# Designing a minibinder for a twin-arginine translocation pathway signal protein

The target is a twin-arginine translocation pathway signal protein from Bacteroidota.

Target sequence: MDRRELLKMIALLTGGAMIGADVLLTGCSPKKGAKQTLFTKQDQDFLDEVADTILPDTAKSPGAKAAKVGAFMTVIVEDCYEEKDQKVFKEGIIQLDAACKKMHGTDFLKASSPQRLSLLLALDKAAKVHQANKGDLPSHYFTMMKQLAFFGYFTSEIGATKAMRYVAAPGRFEGSVPYKKGDKSWA

Starting binder sequence: SRQYSVYYEAHNEKELEEELERARKIFEEQGFLPKIIEMMLSIMRVVMREKIKNGEPGLTIPFFELQ

Computed backbone of the complex, before any changes:
Amino acid sequence: MDRRELLKMIALLTGGAMIGADVLLTGCSPKKGAKQTLFTKQDQDFLDEVADTILPDTAKSPGAKAAKVGAFMTVIVEDCYEEKDQKVFKEGIIQLDAACKKMHGTDFLKASSPQRLSLLLALDKAAKVHQANKGDLPSHYFTMMKQLAFFGYFTSEIGATKAMRYVAAPGRFEGSVPYKKGDKSWA
Amino acid sequence: SRQYSVYYEAHNEKELEEELERARKIFEEQGFLPKIIEMMLSIMRVVMREKIKNGEPGLTIPFFELQ
């Protein structure tokens, strides 16, 4: 997904209102017309598998991979992150795969679902320690991946909700009647 | 992984701003970077305003916690 595709997605999510696209651009300072060149297709595919482990398909809802969150992450990092954070994220792709090789003796893409999950649980624990002691350091790369996986899924869920904005069928993707205002529901 | 969802509902601009502030607190509790929070809230505002106009007052936002 490139910048034009991201802007089109935002426009669709906001019902065609340009205001949503302008707000995202206000929060980001991408160069105009620049091609996305920081990440490869392989990086996007790798991030899709990371996101699939974080936010897998469930019986009630598609997961992050079905929403192409890997591509979304690369667009946000290139357009919205400062150079130091872009470097952390890009190196994080390599570091995650290296951690998988160290823990399980295999590349992340070849690892089983349980191996992938146990790795990400360990990375999440390390990321939380880093964030608690971060000071002026950049965020942990896995914290970035989690946040962008959620943001990409949030954007996809809002799009699905807006496409299903007919009130007569609320909660179809939740698998139940609408929850009360402020309620949490654990799957 | 465990999935949960938070439901937001607003029928006018006052309720919309109250719901956005509640969402902000939830995103802050989840540890999102401030720039990401502002982008998410901006999208929510536009979507929920359209929902108010269309008589469709609810919006559900899923969250995940690694288990």

All structures and outcomes here are computed predictions, and none has been measured in the lab.

## Trial 1: What does proline 62 to aspartate do?

Pro62, in the binder's second strand, only grazes the target's Phe150 and Glu157.

Prediction: The mutation is expected to help, and it joins the parent sequence. Asp62 lies near the similarly charged Glu157, so its contacts do not explain the gain. One possibility is that the strand benefits from losing proline's backbone constraints.

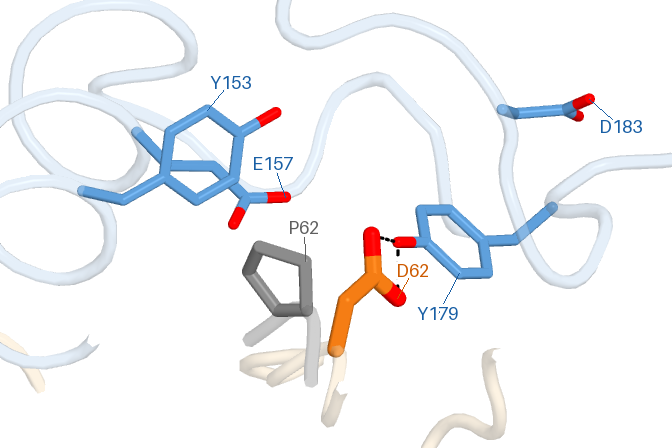
Proline 62 to aspartate near Tyr153 and Glu157, with the old side chain gray, the new one orange and target residues blue. Only one of the repeated predictions is pictured each time, with dashes for its possible hydrogen bonds; the text counts only contacts that most of the models share.

## Trial 2: How does leucine 66 to valine fare?

Leu66, in the binder's tail, rests against the target's Leu120, Leu121, Asp124 and Phe142.

Prediction: This variant is predicted to bind worse and is dropped. Val66 keeps the hydrophobic partners and adds Ile54 and Lys146, but loses Asp124. The shorter side chain probably fills the site less well.

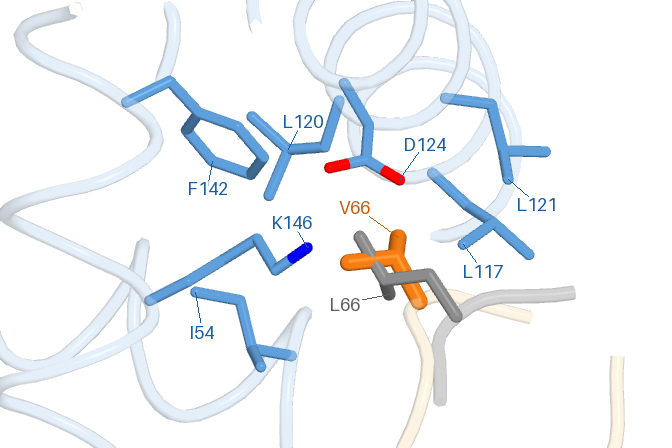
Leucine 66 to valine among target residues including Leu120, Leu121 and Phe142.

## Trial 3: What about lysine 35 to aspartate with phenylalanine 64 to alanine?

Lys35, in the binder's second helix, hydrogen-bonds to the backbone of the target's Cys80. Phe64, in the second strand, lies against the target's Leu55 and Tyr153.

Prediction: The pair is predicted to be very harmful and is discarded. The complex cannot be modelled reliably. Aspartate cannot donate lysine's hydrogen bond and alanine lacks the aromatic ring, so either mutation could be responsible.

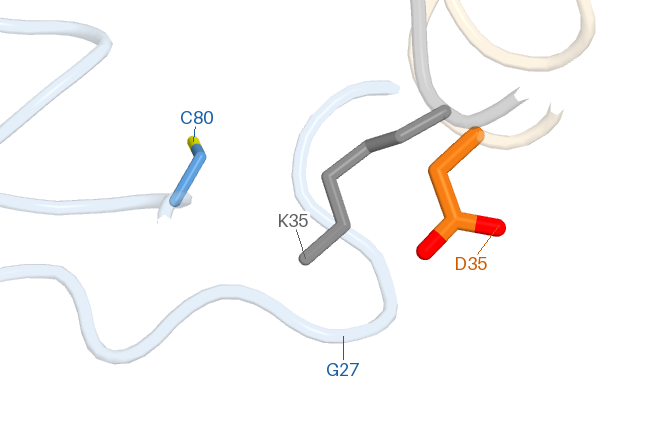
Lysine 35 to aspartate, overlaid on the parent's pose beside the target's Gly27 and Cys80.

## Trial 4: What follows from isoleucine 61 to histidine with glutamine 67 to arginine?

Ile61, in the second strand, contacts the target's Phe154. Gln67, the binder's last residue, brushes the target's Leu117 and Leu121.

Prediction: Together they are expected to hurt badly, and neither is kept. His61 still meets Phe154 and Arg67 skims Leu121, but the binder moves and its Ser1 and Lys35 lose hydrogen bonds to the target. A polar ring may suit the site beside Phe154 poorly, though the two effects cannot be separated.

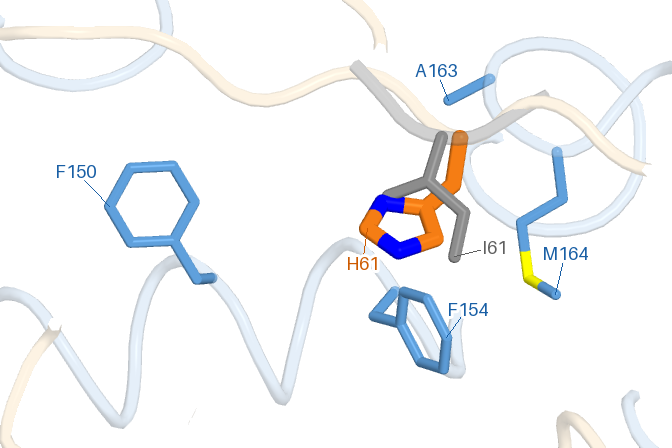
Isoleucine 61 to histidine near the target's Phe150, Phe154 and Met164.

## Trial 5: Does arginine 49 to glutamate matter?

Arg49, in the binder's second helix, has no lasting contact with the target.

Prediction: The charge reversal is predicted to be harmless but no improvement, so the parent sequence stands. Glu49 also stays clear of the target, which likely explains the indifference.

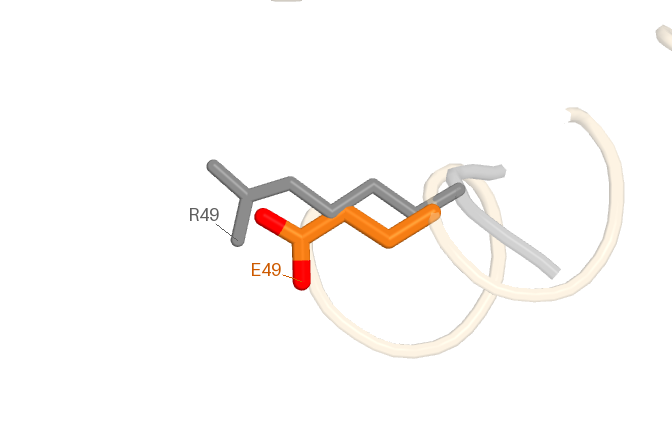
Arginine 49 to glutamate, with no target residue close enough to draw.

## Trial 6: What does serine 42 to proline do alongside arginine 49 to glutamate?

Both positions are in the second helix. Ser42 touches the target's Leu24, while Arg49 has no regular partner.

Prediction: The variant is predicted to bind better, and both mutations enter the parent sequence. Since Glu49 alone was neutral, proline is the likelier cause, although it only brushes the target's Val23.

The binder settles differently: its Leu33, Ile36 and Met39 gain the target's Gln147, Leu148 and Ile76, respectively. Meanwhile Ile36 leaves the target's Phe151 and Met44 leaves Phe154. Proline interrupts helical hydrogen bonding, and may bend this helix into a better fit.

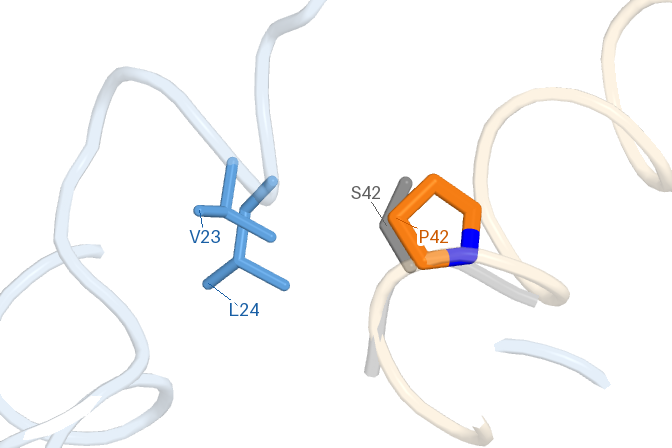
Serine 42 to proline beside the target's Val23 and Leu24.

## Trial 7: How does threonine 60 to phenylalanine fare?

Thr60, in the binder's second strand, lies against the target's Phe173.

Prediction: Little change is expected, and threonine stays. Phe60 retains that contact and adds a hydrogen bond from its backbone to the target's Arg165. As the binder adjusts, its Phe64 trades the target's Tyr153 for Ile54 and Phe150. The gains and losses may simply cancel.

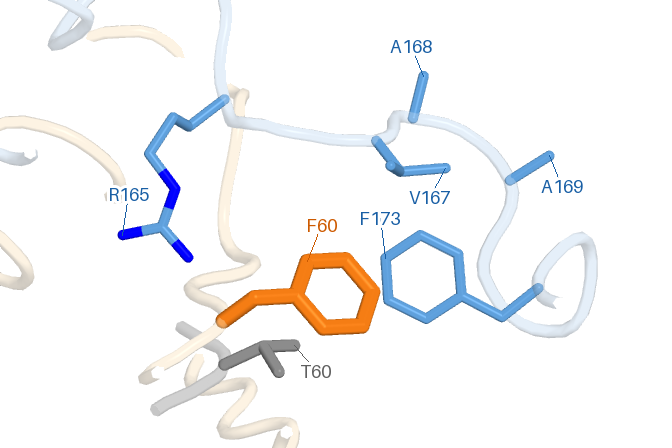
Threonine 60 to phenylalanine near the target's Arg165 and Phe173.

## Trial 8: What happens with proline 42 to methionine?

The binder's Pro42 makes only glancing contact with the target's Val23.

Prediction: Methionine is predicted to be harmful, so proline remains. Met42 grazes the target's Leu25, and the rearrangement from trial 6 reverses: contacts gained by the binder's Leu33, Ile36 and Met39 disappear, and the earlier ones return. This supports the idea that proline acts through helix shape.

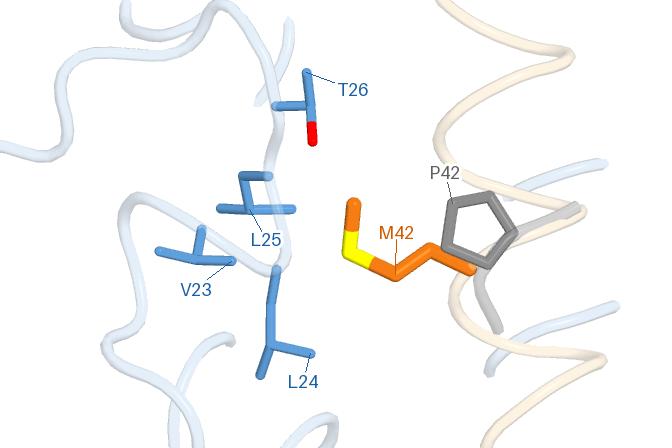
Proline 42 to methionine beside the target's Val23, Leu24 and Leu25.

## Trial 9: What about serine 5 to glutamine with proline 42 to tryptophan?

Ser5, in the binder's first strand, forms backbone hydrogen bonds with the target's Val177 and Tyr179. Pro42 lightly touches the target's Val23.

Prediction: The combination is expected to hurt and is set aside. Gln5 bonds to the backbone of the target's Gly175 instead, and Trp42 reaches Met18, Gly20 and Leu24. The helix contacts revert just as they did with methionine. Losing proline is therefore a plausible cause, but Gln5 may contribute.

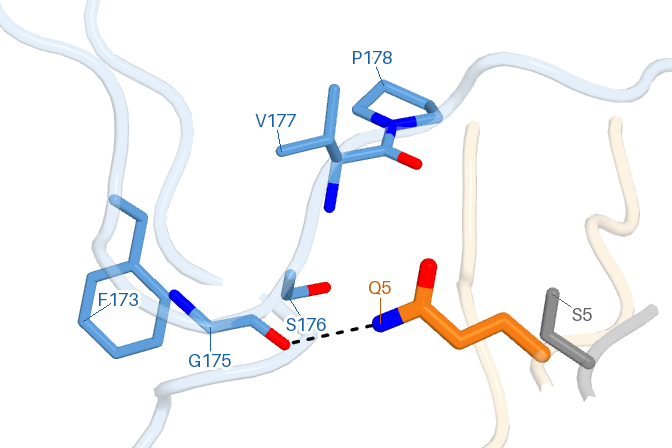
Serine 5 to glutamine near the target's Gly175, Val177 and Pro178.

## Trial 10: What does glutamine 67 to phenylalanine do?

At the end of the binder, Gln67 skims the target's Leu117 and Leu121.

Prediction: Binding is predicted to be worse, and glutamine is retained. Phe67 makes only faint contact with the target's Leu121 and Lys128. The binder moves, separating its Leu66 from the target's Leu120 and its Phe64 from Tyr153. The ring seems to disturb its neighbours without finding a pocket.

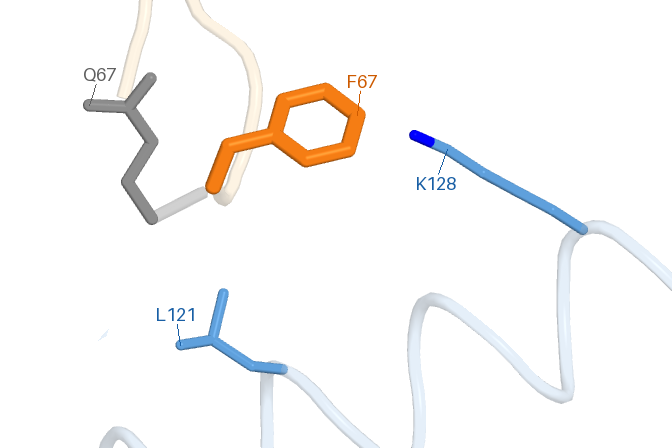
Glutamine 67 to phenylalanine near the target's Leu121 and Lys128.

## Trial 11: How does phenylalanine 32 to proline fare?

Phe32, in the loop between the binder's helices, nestles against the target's Gln147, Phe150 and Ala187.

Prediction: The variant is predicted to bind far worse and is rejected. No dependable bound structure emerges. Proline removes a large hydrophobic surface and constrains the backbone, and either could unseat this loop.

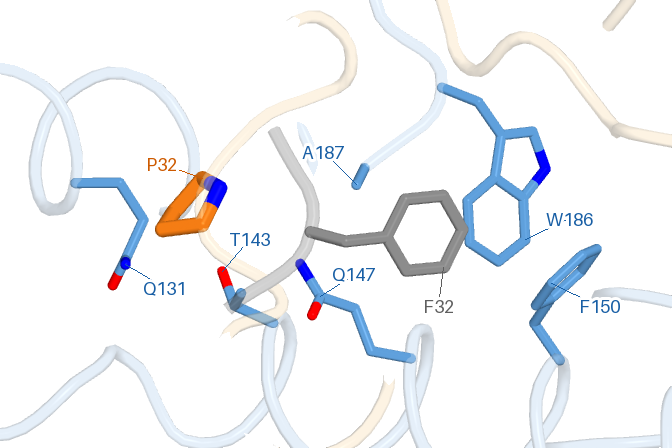
Phenylalanine 32 to proline, overlaid on the parent's pose near the target's Gln147, Phe150 and Ala187.

## Trial 12: Does valine 47 to phenylalanine matter?

Val47, in the binder's second helix, touches the target's Ile158.

Prediction: The mutation is expected to be neutral and is not carried forward. Phe47 keeps Ile158 and extends to Thr161. There appears to be room for a ring here, but little reward for it.

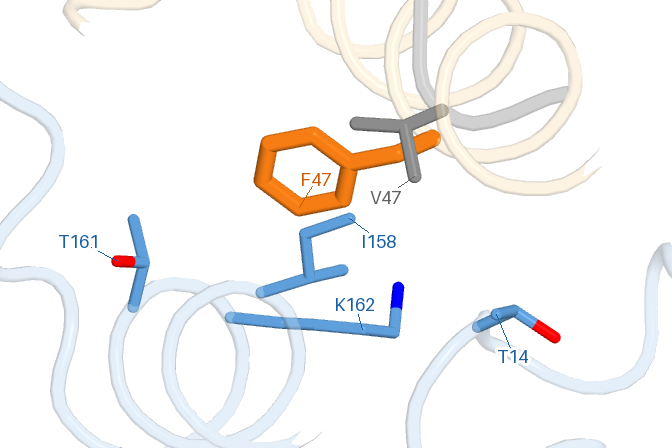
Valine 47 to phenylalanine near the target's Ile158 and Thr161.

## Trial 13: What follows from isoleucine 26 to leucine?

Ile26, in the binder's first helix, rests against the target's Tyr179.

Prediction: The swap is predicted to be harmless, with no gain to justify keeping it. The binder repositions, and Leu26 merely brushes the target's Lys184. The contact with Tyr179 therefore seems dispensable.

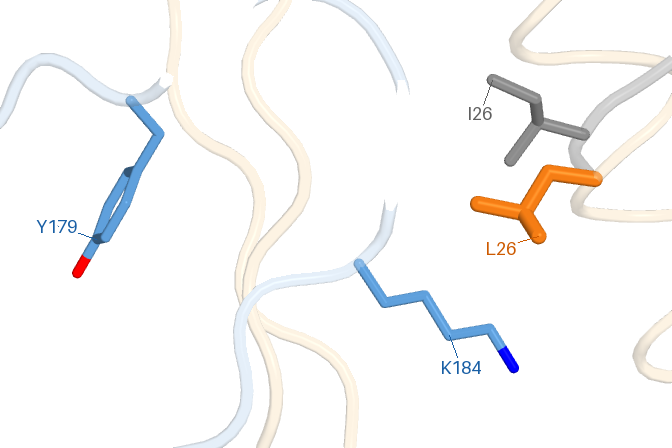
Isoleucine 26 to leucine near the target's Tyr179 and Lys184.

## Trial 14: What does glutamine 30 to lysine do?

Gln30, in the binder's first helix, touches and hydrogen-bonds to the target's Tyr179. It also forms a backbone hydrogen bond with the target's Ala187.

Prediction: Lysine is predicted to be helpful and joins the parent sequence, even though it has no persistent target partner. In the altered pose, the binder's Met44 regains the target's Phe154, and its Phe64 exchanges Tyr153 for Ile54. The binder's Asp62 also moves away from the target's Glu157. The benefit may come indirectly, from better packing and less repulsion.

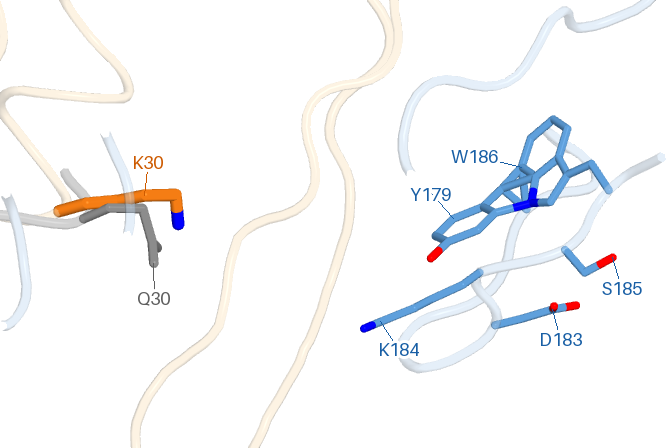
Glutamine 30 to lysine near the target's Tyr179, Asp183 and Lys184.

## Trial 15: What happens with isoleucine 36 to leucine?

Ile36, in the binder's second helix, sits against the target's Gln147 and Leu148.

Prediction: This swap is expected to hurt, so isoleucine stays. Leu36 keeps Gln147 but exchanges Leu148 for Phe151. The binder's Leu33 loses its packing with the target's Thr143 and Gln147, and Asp62 again approaches Glu157. The two side chains are the same size, so their branching probably makes the difference.

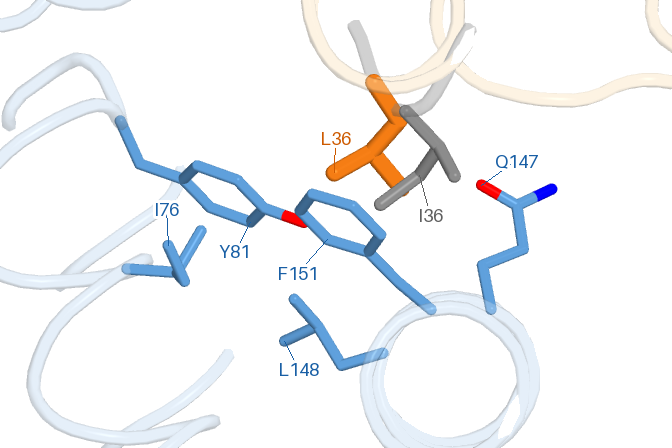
Isoleucine 36 to leucine among the target's Gln147, Leu148 and Phe151.

## Trial 16: How does leucine 66 to methionine fare?

The binder's Leu66 now contacts the target's Leu117, Leu120, Leu121, Asp124 and Phe142.

Prediction: The two variants are predicted to bind about equally, and leucine is kept. Met66 swaps Leu117 for Ile54 and holds the rest. Next door, the binder's Glu65 loses both a salt bridge to the target's Lys128 and an unfavorable approach to Asp124. Taken with the valine result, this suggests that the site needs a hydrophobic side chain with enough reach.

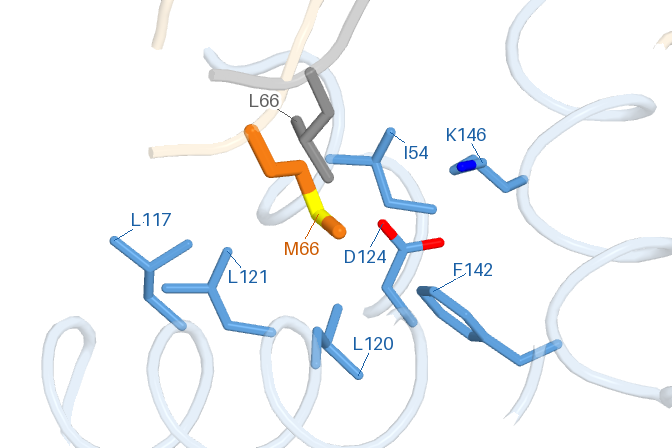
Leucine 66 to methionine among target residues including Ile54, Leu120 and Phe142.

## The resulting design

The best design comes from trial 14 and is predicted to bind far better than the start, with a confidently modelled interface. It carries glutamine 30 to lysine, serine 42 to proline, arginine 49 to glutamate and proline 62 to aspartate.

Final binder sequence: SRQYSVYYEAHNEKELEEELERARKIFEEKGFLPKIIEMMLPIMRVVMEEKIKNGEPGLTIDFFELQ

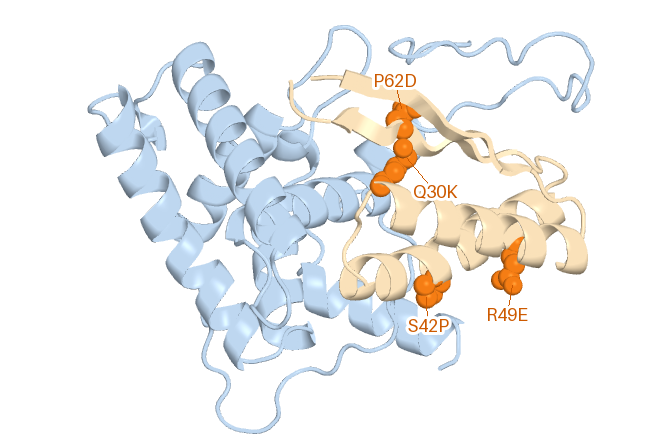
The final complex, with the target pale blue, the binder pale orange and side chains that differ from the start as orange spheres.

## What does this target want from a binder?

The predictions favor a largely hydrophobic interface. The binder's Met39, Met40, Ile43, Met44 and Ile61 cover the target's Phe151 and Phe154, while Phe32, Leu33 and Ile36 gather around Gln147. The binder's Phe64 meets the target's Ile54, Leu55 and Phe150, and position 66 suits leucine or methionine beside Leu120, Leu121 and Phe142.

Polar contacts supplement this packing. The binder's Lys35 hydrogen-bonds to the backbone of the target's Cys80, and Asp62 and Glu65 form salt bridges with the target's Arg165 and Lys128. Proline is favored at binder position 42 and lysine at 30, apparently for how they seat the binder. Extra bulk at 47 or 60 brings no predicted gain.

The models argue against proline at 32, leucine at 36, replacing Pro42, valine at 66 and phenylalanine at 67. Aspartate 35 with alanine 64, and histidine 61 with arginine 67, are strongly disfavored as pairs, although the share of each mutation is unknown.